Student: The target is a DUF5615 domain-containing protein from Verrucomicrobiota.

Target sequence: MIFLIDMNLPPAWREMLTFDDCSALHWSEVGRGNDSDLSIIEYARNHDCVIVTQDLDFGDILQYTGATKPSVIQIRLENNDPQQCRDAVTSLLRFVNNELAAGALVTISPRKHRVRVLPFPSSTKTNES

Starting minibinder: QYTPRAQDLLDRYADFLDENPDVPIALIVRAGGRYELDFPEFPPDATPEEKARIREEARRRFIERLRELDEALRRAQ

Modelled complex:
């Protein structure tokens, strides 16, 4: 699995996401710091990367497009040092590896984490009734 | 016997608990066989006994929701 890390995350996130058979790329290695969210999404989709970001806009784009990929990990940690969360985060990502490979939005928060399988439905329940 | 997707989730859940015995996990079943996983933190002042009760209840509820997910996956086929 290849993680693509947004410009705004601390360097420690790259090292933390390099575990097992996983690797991490920082966006500065691929593109420009002022590139749009859509450019990052296109790259991640074309290279089968999982986006790692603090930006909430990626979730909104996935909702709007109904896309199944790329998978996105949203980091919403407040005053937490990523090094203090290392084991918990890596265990979580191992647990949901199949969801991330197929398409998921994962939110990591100080009080709770959430995994939502893509695509986001608009009216699937209504269609079955 | 569970569908392949429900069995896969159960197997990965068991592996995660072996590595993280103190972490409660909630499975939320959605329409069309979709689902969410929540990972609530323990209350900051929870005693070991309170954590054990919360963990046991979370495990019981997870299995109940897994059966519900399995049924939803069968209907979505």
């Amino acid at each position: 699995m290849i993680f693509l890390i947004d410009m705004n995350l601390p360097p420690a996130w790259r090292e933390m996401l390099t575990f097992d058979d996983c690797s991490a790329l920082h966006w500065s290695e691929v593109g420009r710091g002022n590139d749009s969210d859509l450019s990052i999404i296109e790259y991640a989709r074309n290279h089968d990367c999982v986006i790692v970001t603090q930006d909430l806009d990626f979730g909104d784009i996935l909702q709007y497009t109904g896309a199944t990929k790329p998978s996105v990990i949203q980091i919403r940690l407040e005053n937490n040092d990523p090094q203090q969360c290392r084991d918990a985060v890596t265990s979580l990502l191992r647990f949901v590896n199949n969801e991330l490979a197929a398409g998921a939005l994962v939110t990591i928060s100080p009080r709770k984490h959430r995994v939502r399988v893509l695509p986001f439905p608009s009216s699937t329940k209504t269609n079955e009734s | 016997q569970y569908t392949p997707r429900a069995q896969d989730l159960l197997d990965r859940y068991a592996d995660f608990l072996d590595e993280n015995p103190d972490v409660p996990i909630a499975l939320i079943v959605r329409a069309g066989g979709r689902y969410e996983l929540d990972f609530p933190e323990f209350p900051p002042d929870a005693t070991p006994e309170e954590k054990a009760r919360i963990r046991e209840e979370a495990r019981r509820r997870f299995i109940e929701r897994l059966r519900e997910l399995d049924e939803a996956l069968r209907r979505a086929q």

Nothing here is measured; every structure and effect on binding is a model's prediction.

Does A14L/A26N/P40I/I63L strengthen the binder's hold on the target?

Tutor: Yes, predicted binding strengthens, and this becomes the baseline. Of the four positions, only 40, on the binder's second strand, reaches the target. Proline grazes target R111, whereas isoleucine rests against target K112. Binder D38 gains a salt bridge to K112 and binder Y35 a backbone hydrogen bond to target V117, though some packing on target N98 and V115 goes. Removing proline may help the strands pair, but its effect isn't isolated.

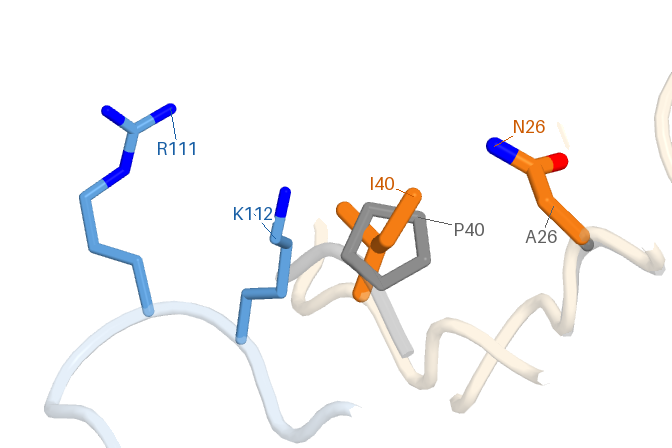
P40I and A26N with target R111 and K112, showing old side chains in gray, new ones in orange and target residues in blue. Here and below, any dashes link polar atoms that lie close in one sampled model; only those that persist from model to model count as bonds in the text.

Student: Is binding worse or better with D8L/R12Q/L37V/E41D?

Tutor: Far worse in the prediction, with no reliable bound arrangement. In the baseline, binder D8 hydrogen-bonds to target N98, while binder R12 grips target F95 and forms a salt bridge with E99. Leucine cannot make that hydrogen bond, and glutamine lacks the charge. Valine at 37 might also fall short of F95.

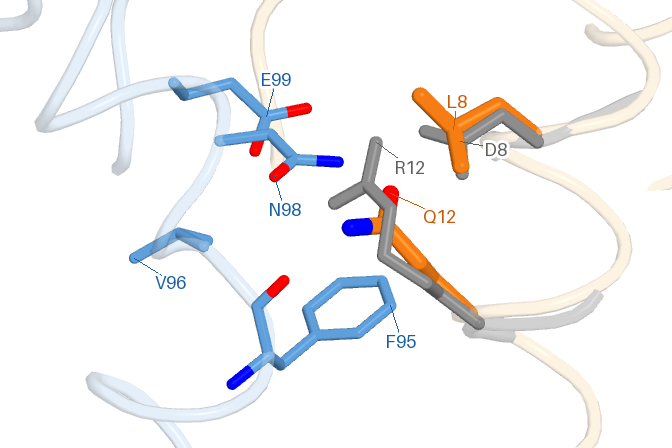
R12Q and D8L overlaid on the earlier pose, with target F95, N98 and E99.

Student: Would the binder bind better or worse after D8S/I25V/A31P/E41V?

Tutor: Better, as modelled, so these replacements are kept. In the loop after the second strand, V41 preserves glutamate's backbone hydrogen bond and packing with target R111, and adds nonpolar contact with target H113, a plausible source of the gain. S8 gives up the hydrogen bond to target N98, and V25 retreats from target F95, but binder R12 now leans on N98 and binder Y13 on F95. Position 31 makes no lasting contact.

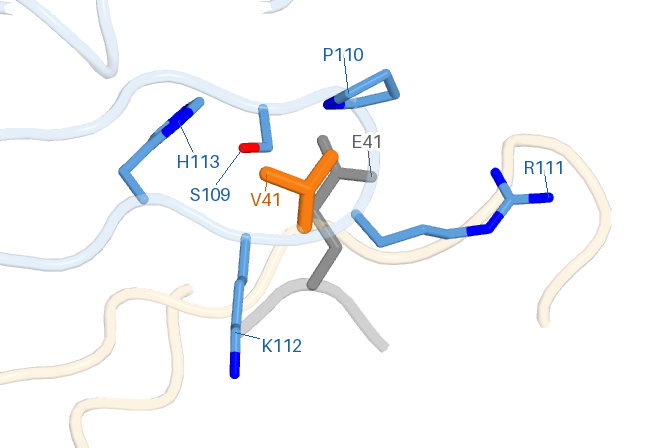
E41V beside target P110, R111 and H113.

Student: What's F16Y/E36T likely to do to binding?

Tutor: Likely enhance it, making this the new baseline. On the first helix, Y16 lies against target S91 and F95 as phenylalanine does. On the second strand, T36 keeps contact with target R116 and adds R114, while binder R34 loses target P121. Threonine's branched side chain favors strands, which may help, though either replacement could be responsible.

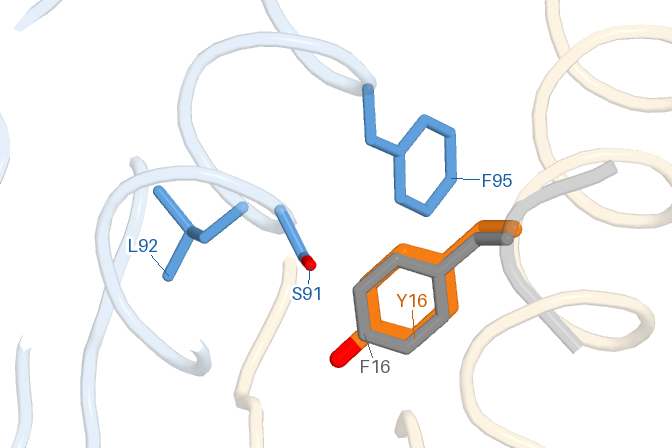
F16Y with target S91, L92 and F95.

Student: Is Y16W/R30Q/D38H/V41A expected to increase affinity?

Tutor: No, a decrease is expected, so the baseline stands. Tryptophan adds contact with target L92, but H38 forfeits aspartate's salt bridges to target K112 and R114, and the small A41 no longer reaches target P110 or H113. Those losses probably outweigh the larger ring. Position 30 stays off the interface.

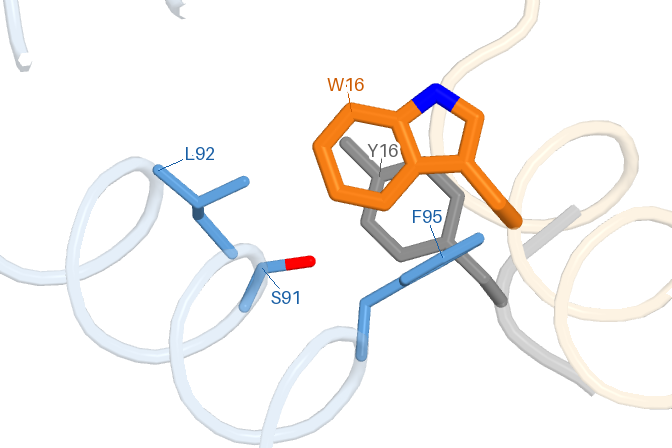
Y16W with target S91, L92 and F95.

Student: If we make R12L/I28L/D38Q/I40A, do we lose affinity?

Tutor: Yes, predicted affinity falls sharply. L12 still touches target F95, but loses arginine's hydrogen bond to that residue's backbone and its salt bridge to target E99. Neutral Q38 loses the bridges to target K112 and R114. Positions 28 and 40 are marginal contacts already, so the missing charge pairs are the likelier cause.

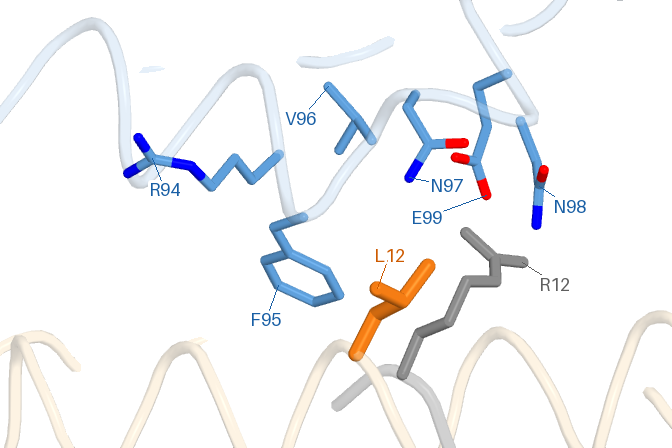
R12L with target F95, N98 and E99.

Student: Does L9G/V25A/Y35F/F39I strengthen the binder's hold?

Tutor: No, computed binding gets much weaker, and no dependable complex emerges. The baseline suggests why: glycine removes the side chain that meets target F95 and may loosen the first helix, F35 lacks the hydroxyl for bonding to target E99, and I39 replaces a ring nestled among target L92, F95 and H113.

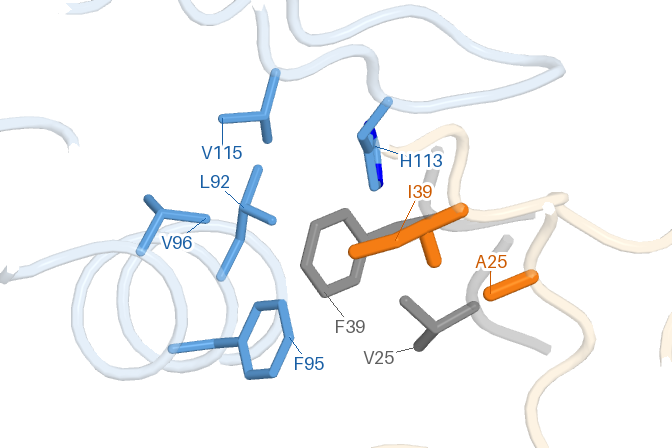
F39I and V25A with target L92, F95 and H113.

Student: Is binding worse or better with I28Y/Y35I/L37A/D38E?

Tutor: Much worse by prediction, and the binder's placement is uncertain. In the baseline, binder Y35 and L37 pair backbone to backbone with target V117 and V115. Their side chains may hold that strand in position, and isoleucine also cannot supply tyrosine's hydrogen bond to target E99.

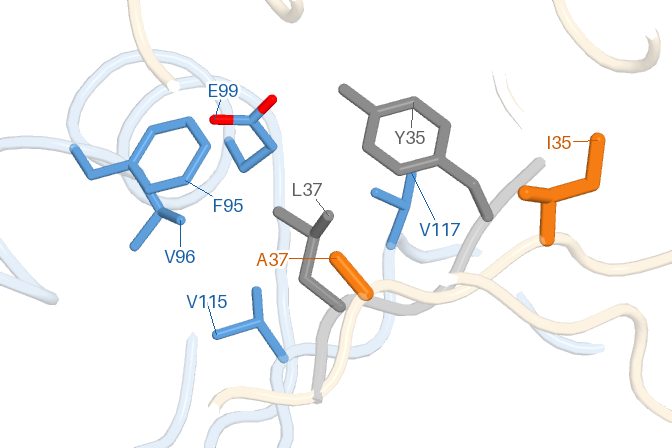
Y35I and L37A overlaid on the earlier pose, with target E99, V115 and V117.

Student: Would it bind better or worse after L9M/Y16R/F39D/I40M?

Tutor: Far worse, apparently; the model cannot settle on a complex. Aspartate at 39 would put a charge beside the target's nonpolar L92 and F95, where shedding water is costly. Arginine at 16 removes another ring from the same patch. Both are plausible causes.

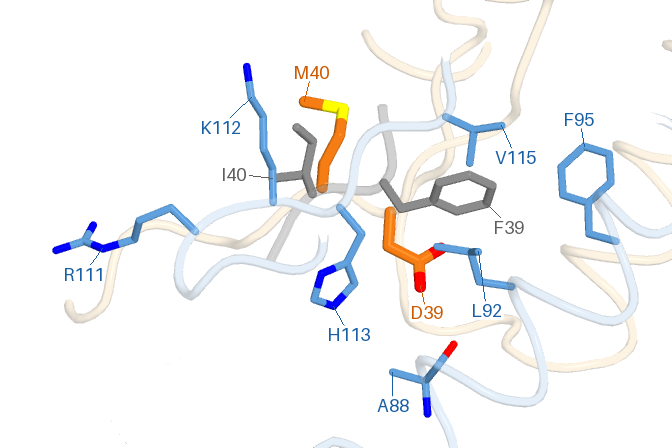
F39D and I40M overlaid on the earlier pose, with target L92, F95, K112 and H113.

Student: What's L9W/Y16L/I28E/R34T likely to do to binding?

Tutor: Likely diminish it greatly. Position 9 leaves target F95 and only skims V117, L16 loses target S91, and T34 loses target P119. Binder R12 and Y13 also stop packing against F95, although binder E19 moves in. Bulky tryptophan may be unseating the first helix.

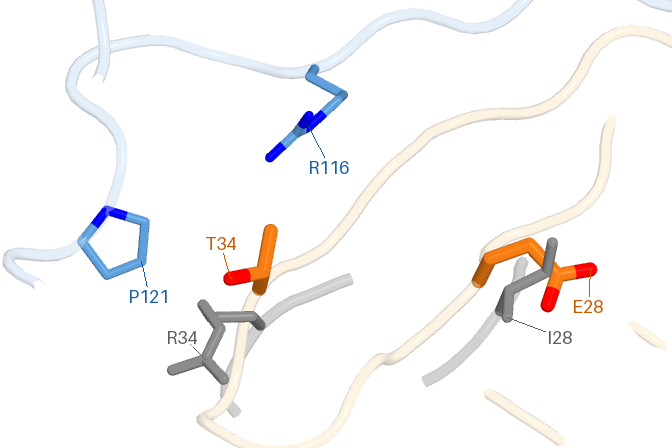
R34T and I28E with target R116 and P121, the old binder overlaid on the new pose.

Student: Is L9F/V25T/L37Q/D38S expected to increase affinity?

Tutor: No, a large decrease is expected, with no trustworthy structure to inspect. Serine cannot reproduce binder D38's salt bridges to target K112 and R114, and polar side chains at 25 and 37 may sit poorly near the target's nonpolar F95 and V115.

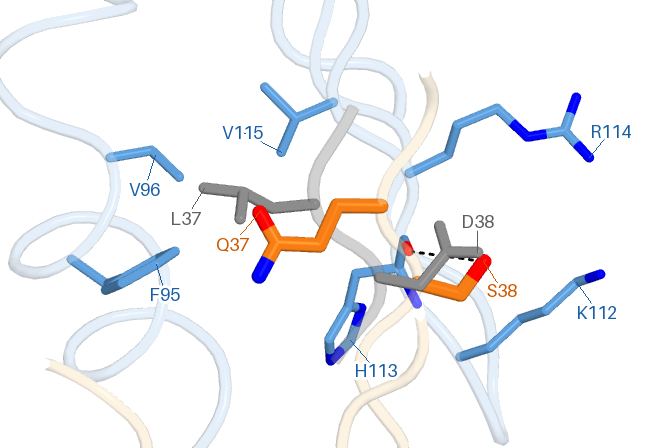
L37Q and D38S with target F95, K112, R114 and V115.

Student: If we make R12S/Y16R/V25N/R34Q, do we lose affinity?

Tutor: Yes, modelled affinity drops steeply. S12 seems too short to bond with the backbone of target F95, and has no charge for target E99. R16 keeps F95 but trades target S91 for R94, and Q34 only brushes target P119. Binder L9 also leaves F95, and a new contact there from binder P24 apparently doesn't compensate.

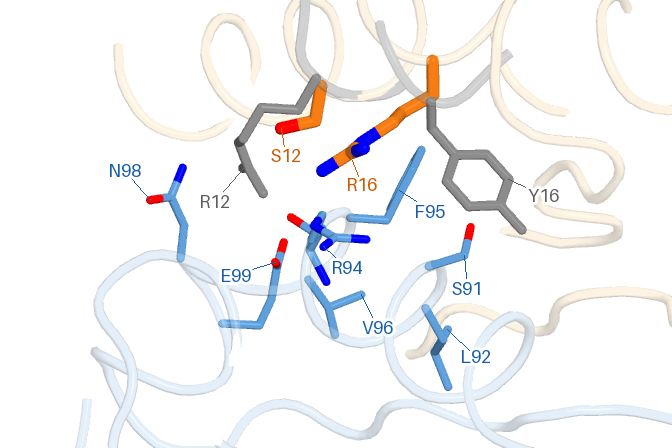
Y16R and R12S with target S91, R94, F95 and E99.

Student: Does L9N/Y16H/T36I/D38E strengthen binding?

Tutor: No, it is predicted to get far weaker. I36 retains target R114 and R116, and E38 retains the salt bridges, so suspicion falls on the helix. Polar N9 abandons target F95, and H16 loses target S91. Binder Y35 also loses its backbone bond to target V117, while binder Y13 gains a hydrogen bond to target E99.

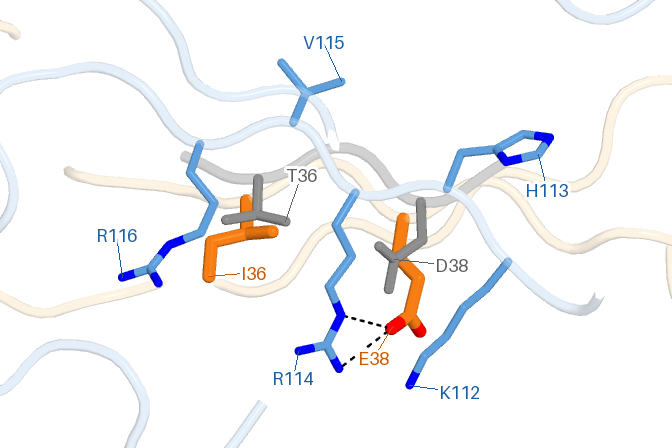
D38E and T36I with target K112, R114 and R116.

Student: Is binding worse or better with Y35W/F39Y?

Tutor: Far worse, as computed, with no convincing bound structure even though both residues stay aromatic. Tryptophan may not reproduce tyrosine's fit against target E99 and V117, and an added hydroxyl at 39 may find neither room nor a partner among target L92, F95 and H113. Either could be enough.

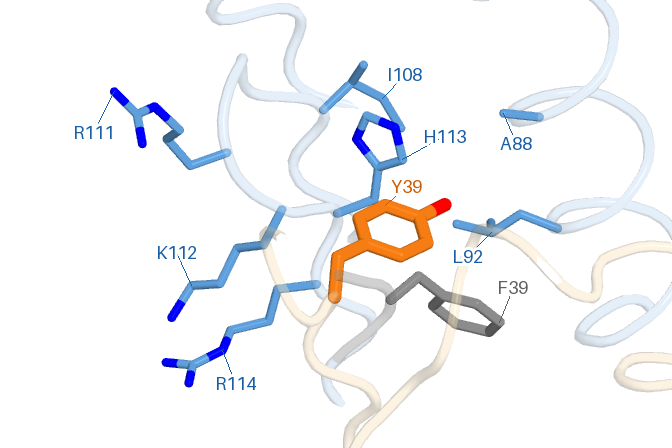
F39Y overlaid on the earlier pose, with target A88, L92, I108 and H113.

Student: Would it bind better or worse after R34H/Y35K/L37V/I40K?

Tutor: Much worse, the prediction says, and the new contacts can't be read reliably. K35 removes the ring lying against target V117, and K40 would bring positive charge near target R111 and K112. All four replacements fall on the pairing strand, so they may disturb it together.

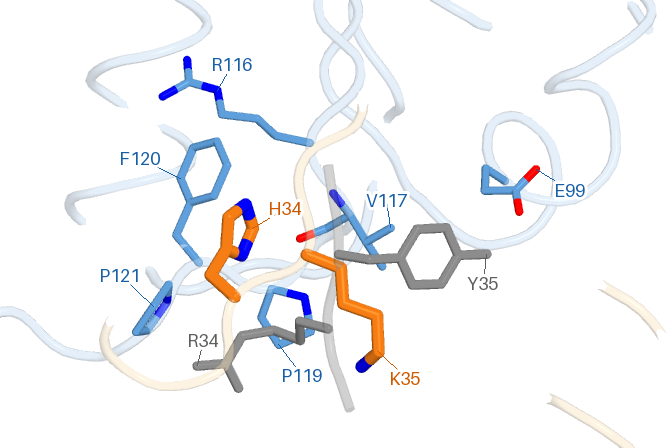
Y35K and R34H with target E99, V117 and P119.

Student: What's S8D/R12K/Y16L/R30Y likely to do to binding?

Tutor: Likely diminish it. D8 regains the hydrogen bond to target N98 but sits near the like charge of target E99. K12 keeps arginine's contacts with target F95 and bonds to target N97, yet loses the E99 salt bridge. L16 loses target S91, and binder L9 slips off F95. Y30's new contact with target P121 seems too little to offset this.

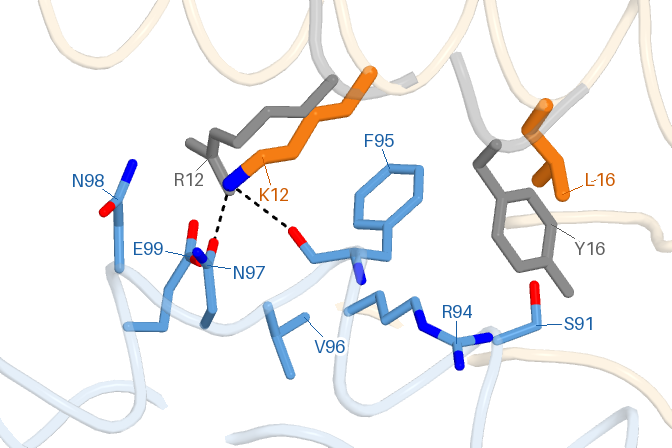
R12K and Y16L with target S91, F95, N97 and E99.

Student: Which design is best overall?

Tutor: The baseline reached with F16Y/E36T, predicted to be far better than the start, with a confidently modelled interface. It carries D8S/A14L/F16Y/I25V/A26N/A31P/E36T/P40I/E41V/I63L.

Final sequence: QYTPRAQSLLDRYLDYLDENPDVPVNLIVRPGGRYTLDFIVFPPDATPEEKARIREEARRRFLERLRELDEALRRAQ

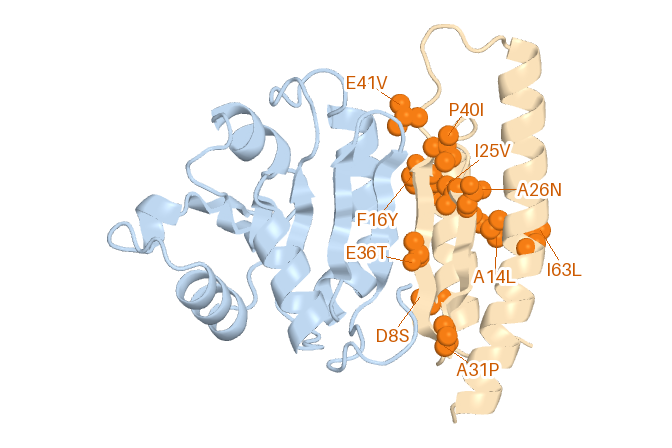
The final complex, with the target pale blue, the binder pale orange and side chains that differ from the start as orange spheres.

Student: What does this target want from a binder?

Tutor: The predictions favor backbone pairing along its strand, with binder Y35, L37, F39 and V41 bonding to target V117, V115, H113 and R111. They favor tyrosine at 35 for target E99, leucine at 37, and phenylalanine at 39 for target L92 and F95; every design altering any of those three loses a reliable complex. An acid at 38 complements target K112 and R114, while threonine at 36, isoleucine at 40 and valine at 41 accompany gains.

On the binder's first helix, they favor surrounding target F95 with L9, Y13 and a ring such as Y16, with R12 reaching both the F95 backbone and target E99.

They disfavor polar or resized side chains at 9, losing the charge pairs at 12 and 38, and even conservative replacements at 35, 37 and 39. Because replacements always come in groups, each single-position preference remains an inference.